# Side-chain replacements in a nanobody against riboflavin kinase

The nanobody covers a surface made mostly of β-strands on riboflavin kinase from Candidatus Altarchaeales, where nonpolar side chains lie among charged and polar ones.

Target sequence: MKIFTMKFKGTVASGLKEGAYYVEIYKEKIKNILGIVPFPGTLNLKCDKDVCAEIFDGLKNLKFKEIDGFDGLKGVRFIKCVIKKEKRTDAWIVIPEIRKHNFVEIISDVCLRKELKLKDRDEVSIFFVLNGNLLMFKSHYFQNEILKIS

Starting nanobody: QVQLQESGGGLVQAGGSLRLSCAASEHSFSNKNVGWFRQAPGKEREFVAAISSDGGRTYYADSVKGRFTISRDNAKRTQYLQMSSLKPEDTAVYYCAASSLWDLSPDPEAFLYWGQGTQVTVSS

Modelled complex:
């Protein structure tokens, strides 16, 4: 039985506008498969293309729960994780059928920004398990990442 | 938010047996992997045993294999650690723990919820 940690670097920001829209569309199905009332929003882990690809590759064989496509909408998978700053809070990684190249989405039954009292540049950690091994993604929170203008 | 309470600790002679119980406050217990850790004075907390939410998988530390058995009763929101052939080196505070992650891990960082601990003392 092995215990190890893989660490990834990136940034984290709230996805309240677009994340809230899709969470509300999937809300009843999310309640059925996860047993939670989802907060309408996401926390987004922004990562460079190579880092995001490595994260999704690590996630592809994890235990998941899935919503099949419906009403013209694509399917989506969920992977249970824990997000941590000082406290640890339940969360779920969202894996859409069409993957994003520059961020990983996370949902919860609480507003993660408020629950964890996230402030600009705070370090957060996301934990999940693969075949008995604990894996970790470390990132820094940036409150204005969603509104970033080039 | 699961609250966990251990019971069943105490003093026992070497070679004896003891059964620890851990009661959970919520029905969501059935969706969580659960386990036991222990900490002896001056030592780091160490993994003892874990069992998956459906009871289908178990892990044991090498030091307790064949002597300890973890089990769970989801209807009673309780897990158990049956300890047999106890040795003085089993003396420790034993902690019940629960994980909401969907796969089972012996890593203490995988466990979000912890009890307050129960003392087990094995005299020689």
């Amino acid at each position: 039985m092995k215990i190890f940690t893989m660490k990834f670097k990136g940034t984290v920001a709230s996805g309240l506008k677009e994340g809230a829209y899709y969470v509300e569309i999937y809300k009843e199905k999310i309640k059925n498969i996860l047993g939670i009332v989802p907060f309408p929003g996401t926390l987004n882990l922004k990562c460079d293309k190579d880092v995001c690809a490595e994260i999704f590759d690590g996630l592809k064989n994890l235990k998941f729960k899935e919503i099949d496509g419906f009403d013209g909408l694509k399917g989506v998978r969920f992977i249970k994780c824990v997000i941590k700053k000082e406290k640890r809070t339940d969360a779920w990684i969202v894996i859409p059928e069409i993957r994003k190249h520059n961020f990983v989405e996370i949902i919860s039954d609480v507003c993660l920004r408020k629950e964890l009292k996230l402030k600009d540049r705070d370090e957060v950690s996301i934990f999940f398990v693969l075949n008995g091994n604990l894996l970790m993604f470390k990132s820094h929170y940036f409150q204005n990442e969603i509104l970033k203008i080039s | 938010q699961v609250q966990l309470q251990e019971s069943g600790g105490g003093l026992v002679q070497a070679g004896g047996s003891l059964r620890l119980s851990c009661a959970a406050s919520e029905h969501s217990f059935s969706n969580k992997n659960v386990g036991w850790f222990r900490q002896a004075p001056g030592k780091e907390r160490e993994f003892v045993a874990a069992i998956s939410s459906d009871g289908g998988r178990t892990y044991y530390a090498d030091s307790v294999k064949g002597r300890f058995t973890i089990s769970r009763d989801n209807a009673k929101r309780t897990q158990y650690l049956q300890m047999s052939s106890l040795k003085p080196e089993d003396t420790a505070v034993y902690y019940c723990a629960a994980s909401s992650l969907w796969d089972l891990s012996p890593d203490p960082e995988a466990f979000l919820y912890w009890g307050q601990g129960t003392q087990v003392t094995v005299s020689s």

All structures and binding effects described here come from computation rather than measurement. Residues are numbered sequentially along each chain, not by an antibody scheme. Each step modifies the working design, meaning the best design so far.

## 1. Trp102 to Glu

Trp102, in the binder's CDR3 loop, rests against target Leu34, Lys63, Phe64, Lys65, Phe78, Ile79, Lys80 and Trp92. Compared with the starting design, the Glu variant is predicted to bind more strongly, and it becomes the working design.

Glu102 lies against target Lys80 and hydrogen-bonds to its backbone. The pose shifts, bringing binder Ser105 and Asp107 onto target Thr5 and separating binder Arg57 from the like-charged target Lys63. An acid plausibly suits this lysine-rich patch, although the shift may also contribute.

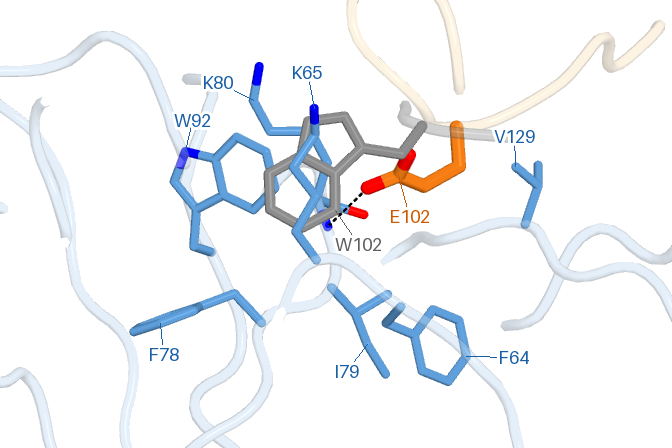
Trp102 to Glu near target Phe64, Lys65, Lys80 and Trp92, with the old side chain gray, the new one orange and target residues blue. In every panel, a dashed line is a polar contact in that particular model; the text counts only contacts that most of the models share.

## 2. Arg57 to Ile and Asp107 to Asn

Arg57, in CDR2, grazes target Ile3, Asn131 and Ile149, while Asp107 touches target Thr5 near Glu145. The pair is a large predicted regression and is discarded.

No reliable pose emerges, and this step alone cannot apportion the loss.

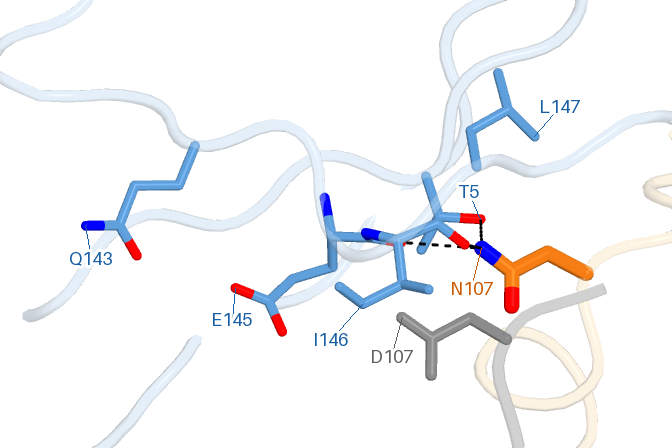
Asp107 to Asn near target Thr5 and Glu145.

## 3. Ser100 to Asn and Asp103 to Ala

In CDR3, Ser100 touches target Lys80 and hydrogen-bonds to Asp90; binder Asp103 touches target Ile3 and hydrogen-bonds to Asn131. The replacements leave a weaker predicted binder and are dropped.

Asn100 still bonds to Asp90, but binder Tyr113 no longer does. Ala103 meets target Ile3 and Val129 without the Asn131 bond. Either missing hydrogen bond could matter.

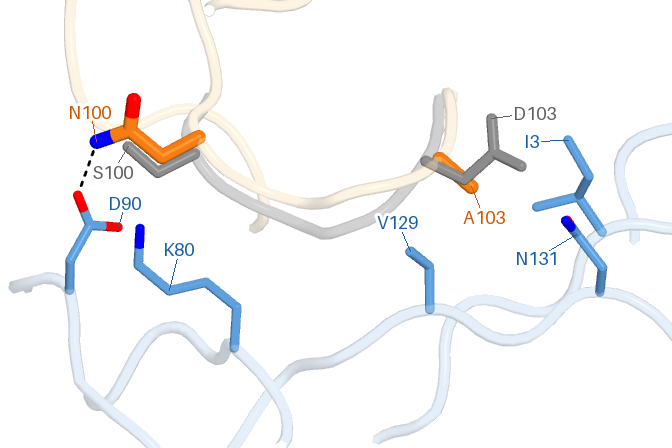
Ser100 to Asn and Asp103 to Ala with target Ile3, Lys80, Asp90, Val129 and Asn131.

## 4. Leu112 to Glu

Leu112, late in CDR3, lies against target Arg88, Thr89 and Asp90. Relative to the working design, modelled binding with Glu is far weaker, so Leu stays.

The variant cannot be placed with confidence. Losing nonpolar contact and bringing an acid near Asp90 may outweigh any attraction to Arg88.

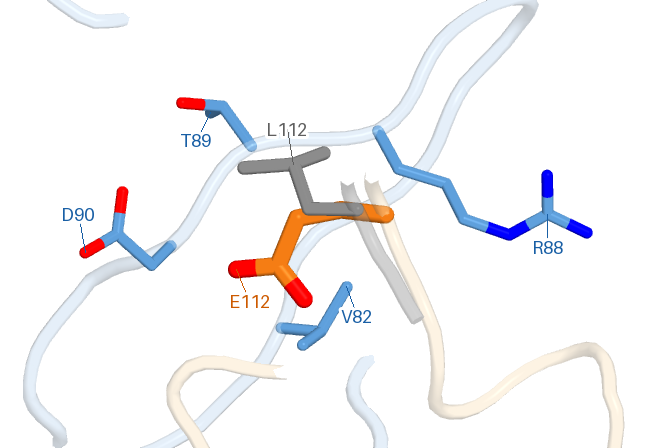
Leu112 to Glu with target Val82, Arg88, Thr89 and Asp90.

## 5. Leu112 to Tyr

The same leucine, on target Arg88 through Asp90, now becomes aromatic. The computed result is a steep regression, and the working design stands.

Again the pose is uncertain. Together with step 4, this suggests that the site disfavors polar or bulky groups.

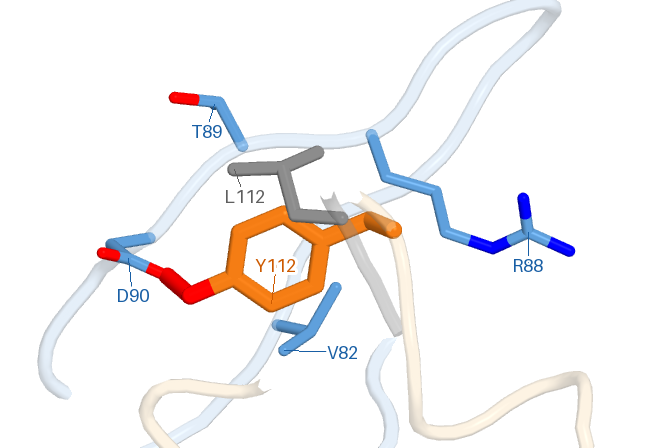
Leu112 to Tyr beside target Val82, Arg88, Thr89 and Asp90.

## 6. Arg57 to Ile

Binder Arg57, in glancing contact with target Ile3, Asn131 and Ile149, is now replaced alone. Ile leaves a much weaker predicted binder and is not kept.

No dependable pose is found. This replacement could by itself account for step 2, although arginine's sparse contacts do not explain why.

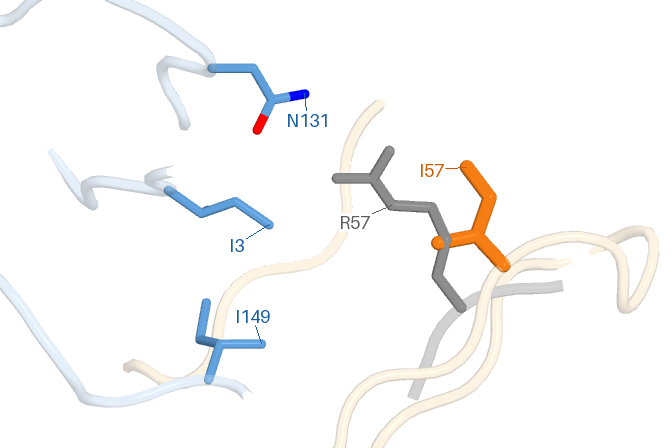
Arg57 to Ile near target Ile3, Asn131 and Ile149.

## 7. Ser105 to Asn

Ser105, in CDR3, hydrogen-bonds to target Thr5. Against the working design, Asn is expected to bind far more weakly, and Ser remains.

The model settles on no clear binding mode. The longer amide may be unable to reproduce the small hydroxyl's bonding geometry.

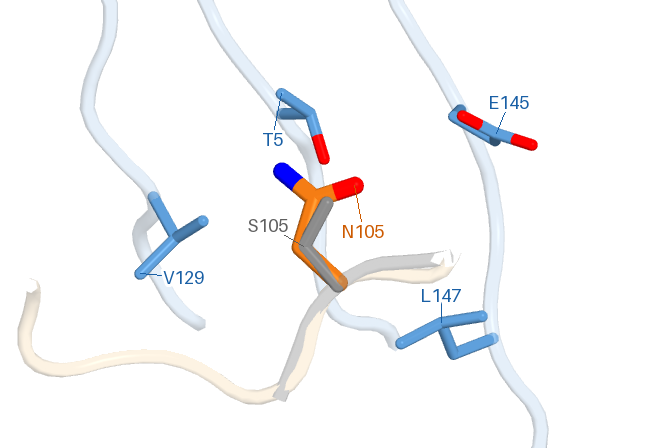
Ser105 to Asn, laid onto the earlier design's pose, with target Thr5, Val129, Glu145 and Leu147.

## 8. Ser100 to Glu

Binder Ser100 sits against target Lys80 and bonds to Asp90. Glu marks a large regression in predicted binding and is rejected.

Its placement is unresolved, but repulsion from Asp90 is plausible. A need for a small side chain would also fit the Asn variant of step 3.

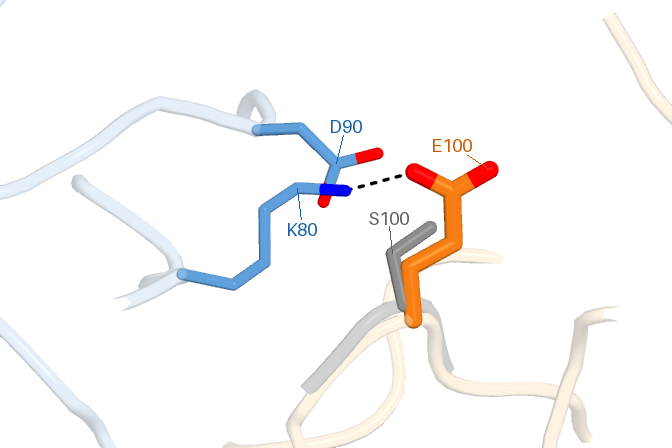
Ser100 to Glu with target Lys80 and Asp90.

## 9. Leu101 to Phe and Leu112 to Val

Leu101, in CDR3, covers target Lys80, Cys81, Val82, Phe128 and Val129; Leu112 contacts target Arg88 through Asp90. Together the replacements yield a stronger predicted binder, and both are carried forward.

Phe101 keeps the same partners, perhaps filling the space more fully, while Val112 meets target Val82, Arg88 and Thr89. Binder Asp103 gains a salt bridge with target Lys63, and binder Asp107 a hydrogen bond to target Thr5. This step cannot credit either replacement individually.

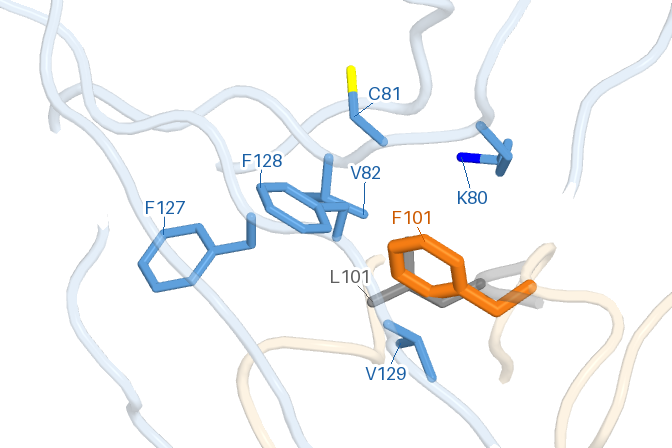
Leu101 to Phe among target Lys80, Cys81, Val82, Phe128 and Val129.

## 10. Glu109 to Asp

Glu109, in CDR3, forms salt bridges with target Lys84 and Arg88 and leans on Phe127. Compared with the working design, Asp is equivalent in predicted binding, so Glu stays.

The shorter acid preserves all three contacts, suggesting that charge matters more than reach.

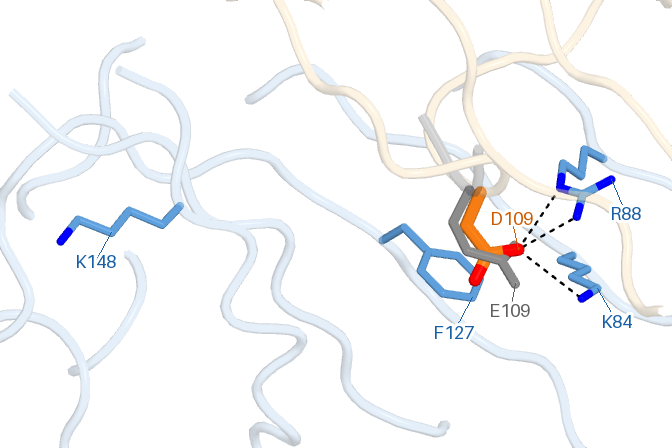
Glu109 to Asp with target Lys84, Arg88 and Phe127.

## 11. Ala110 to Leu

Ala110, in CDR3, scarcely reaches target Val82 and Val129. Leu brings a large predicted improvement and joins the working design.

Leu110 settles against target Thr5 and Val129, while binder Asp103 gains contact with Val129 and binder Val112 with target Asp90. The larger side chain probably buries surface that alanine leaves uncovered.

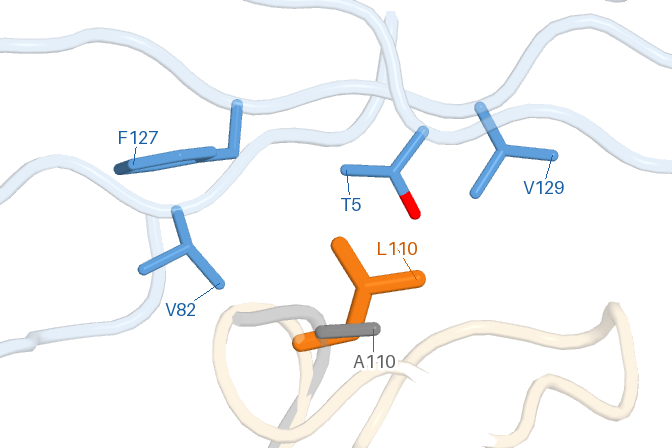
Ala110 to Leu with target Thr5, Val82, Phe127 and Val129.

## 12. Pro108 to Glu

Pro108, in CDR3, only brushes target Arg88. Glu leaves an about equally good predicted binder, and Pro is retained.

Glu108 forms a salt bridge with Arg88, but binder Glu102 loses one with target Lys65. The two changes may cancel.

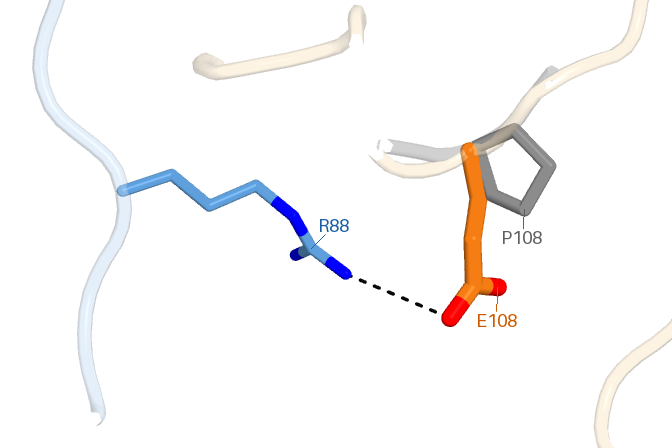
Pro108 to Glu beside target Arg88.

## 13. Leu110 to Met and Tyr113 to Arg

In CDR3, Leu110 contacts target Thr5 and Val129, and Tyr113 hydrogen-bonds to target Asp90. Relative to the working design, computed binding is far weaker, and neither replacement is kept.

Met110 trades Val129 for target Phe127, and Arg113 finds no lasting partner despite its charge. Either loss could be responsible.

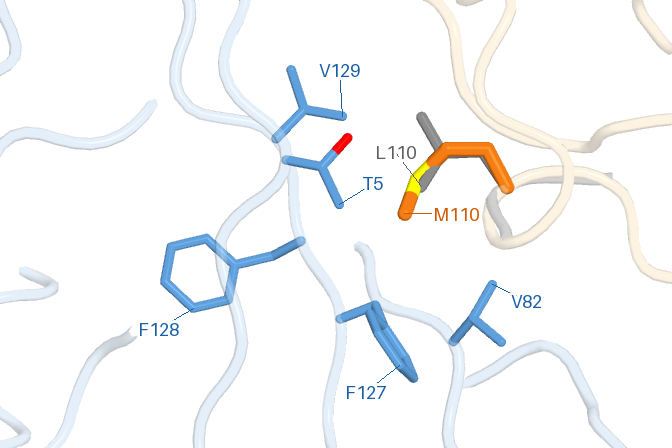
Leu110 to Met with target Thr5, Phe127 and Val129.

## 14. Asp103 to Lys

Binder Asp103 touches target Val129 and hydrogen-bonds to Asn131. The charge reversal is a predicted regression, so Asp remains.

Lys103 lies along target Ile3, Val129 and Asn131 without the hydrogen bond. Ala also loses that bond in step 3, suggesting that packing does not substitute for it.

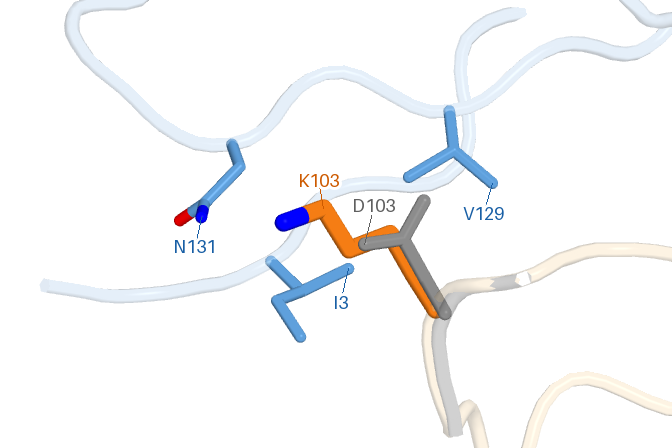
Asp103 to Lys with target Ile3, Val129 and Asn131.

## 15. Val112 to Leu

Binder Val112 contacts target Val82, Arg88, Thr89 and Asp90. Restoring Leu leaves a far weaker predicted binder, and Val stays.

Leu112 misses Val82, and binder Leu110 loses target Val129, although binder Pro108 and Phe111 gain backbone hydrogen bonds to Arg88. This isolates a benefit of valine in the present background. Its compact, nonpolar shape probably lets the loop seat better, consistent with steps 4 and 5.

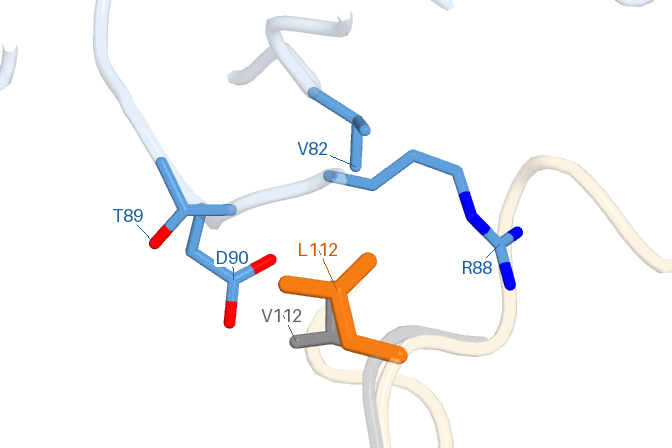
Val112 to Leu with target Val82, Arg88, Thr89 and Asp90.

## The resulting design

The best design comes from step 11 and is predicted to bind far more strongly than the start, with a confidently modelled interface. It carries Leu101 to Phe, Trp102 to Glu, Ala110 to Leu and Leu112 to Val.

Final nanobody: QVQLQESGGGLVQAGGSLRLSCAASEHSFSNKNVGWFRQAPGKEREFVAAISSDGGRTYYADSVKGRFTISRDNAKRTQYLQMSSLKPEDTAVYYCAASSFEDLSPDPELFVYWGQGTQVTVSS

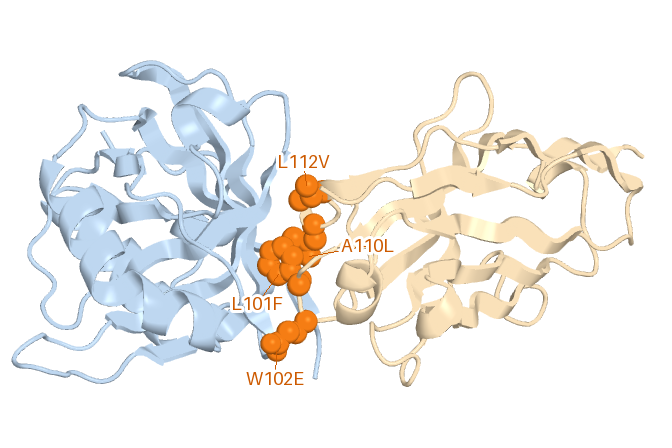
The final complex, with the target pale blue, the binder pale orange and side chains that differ from the start as orange spheres.

## What the predictions favor

CDR3 carries the interface. The predictions favor fitted nonpolar side chains over the target's strands: leucine at binder position 110, against Thr5 and Val129, and compact valine at 112, against Val82. Binder Phe101 covers the adjoining patch, although its advantage over leucine is never isolated.

Around these, they favor binder acids. Glu102 pairs with target Lys63 and Lys65, Asp103 bonds to target Asn131, and either Glu or Asp at 109 pairs with target Lys84 and Arg88. Binder Ser100 and Tyr113 hydrogen-bond to target Asp90, and binder Asp107 to target Thr5.

In the binder, the predictions argue against enlarging Ser100 or Ser105, reversing the charge at 103, placing Leu, Tyr or Glu at 112, and exchanging Arg57 for Ile, however peripheral that arginine appears.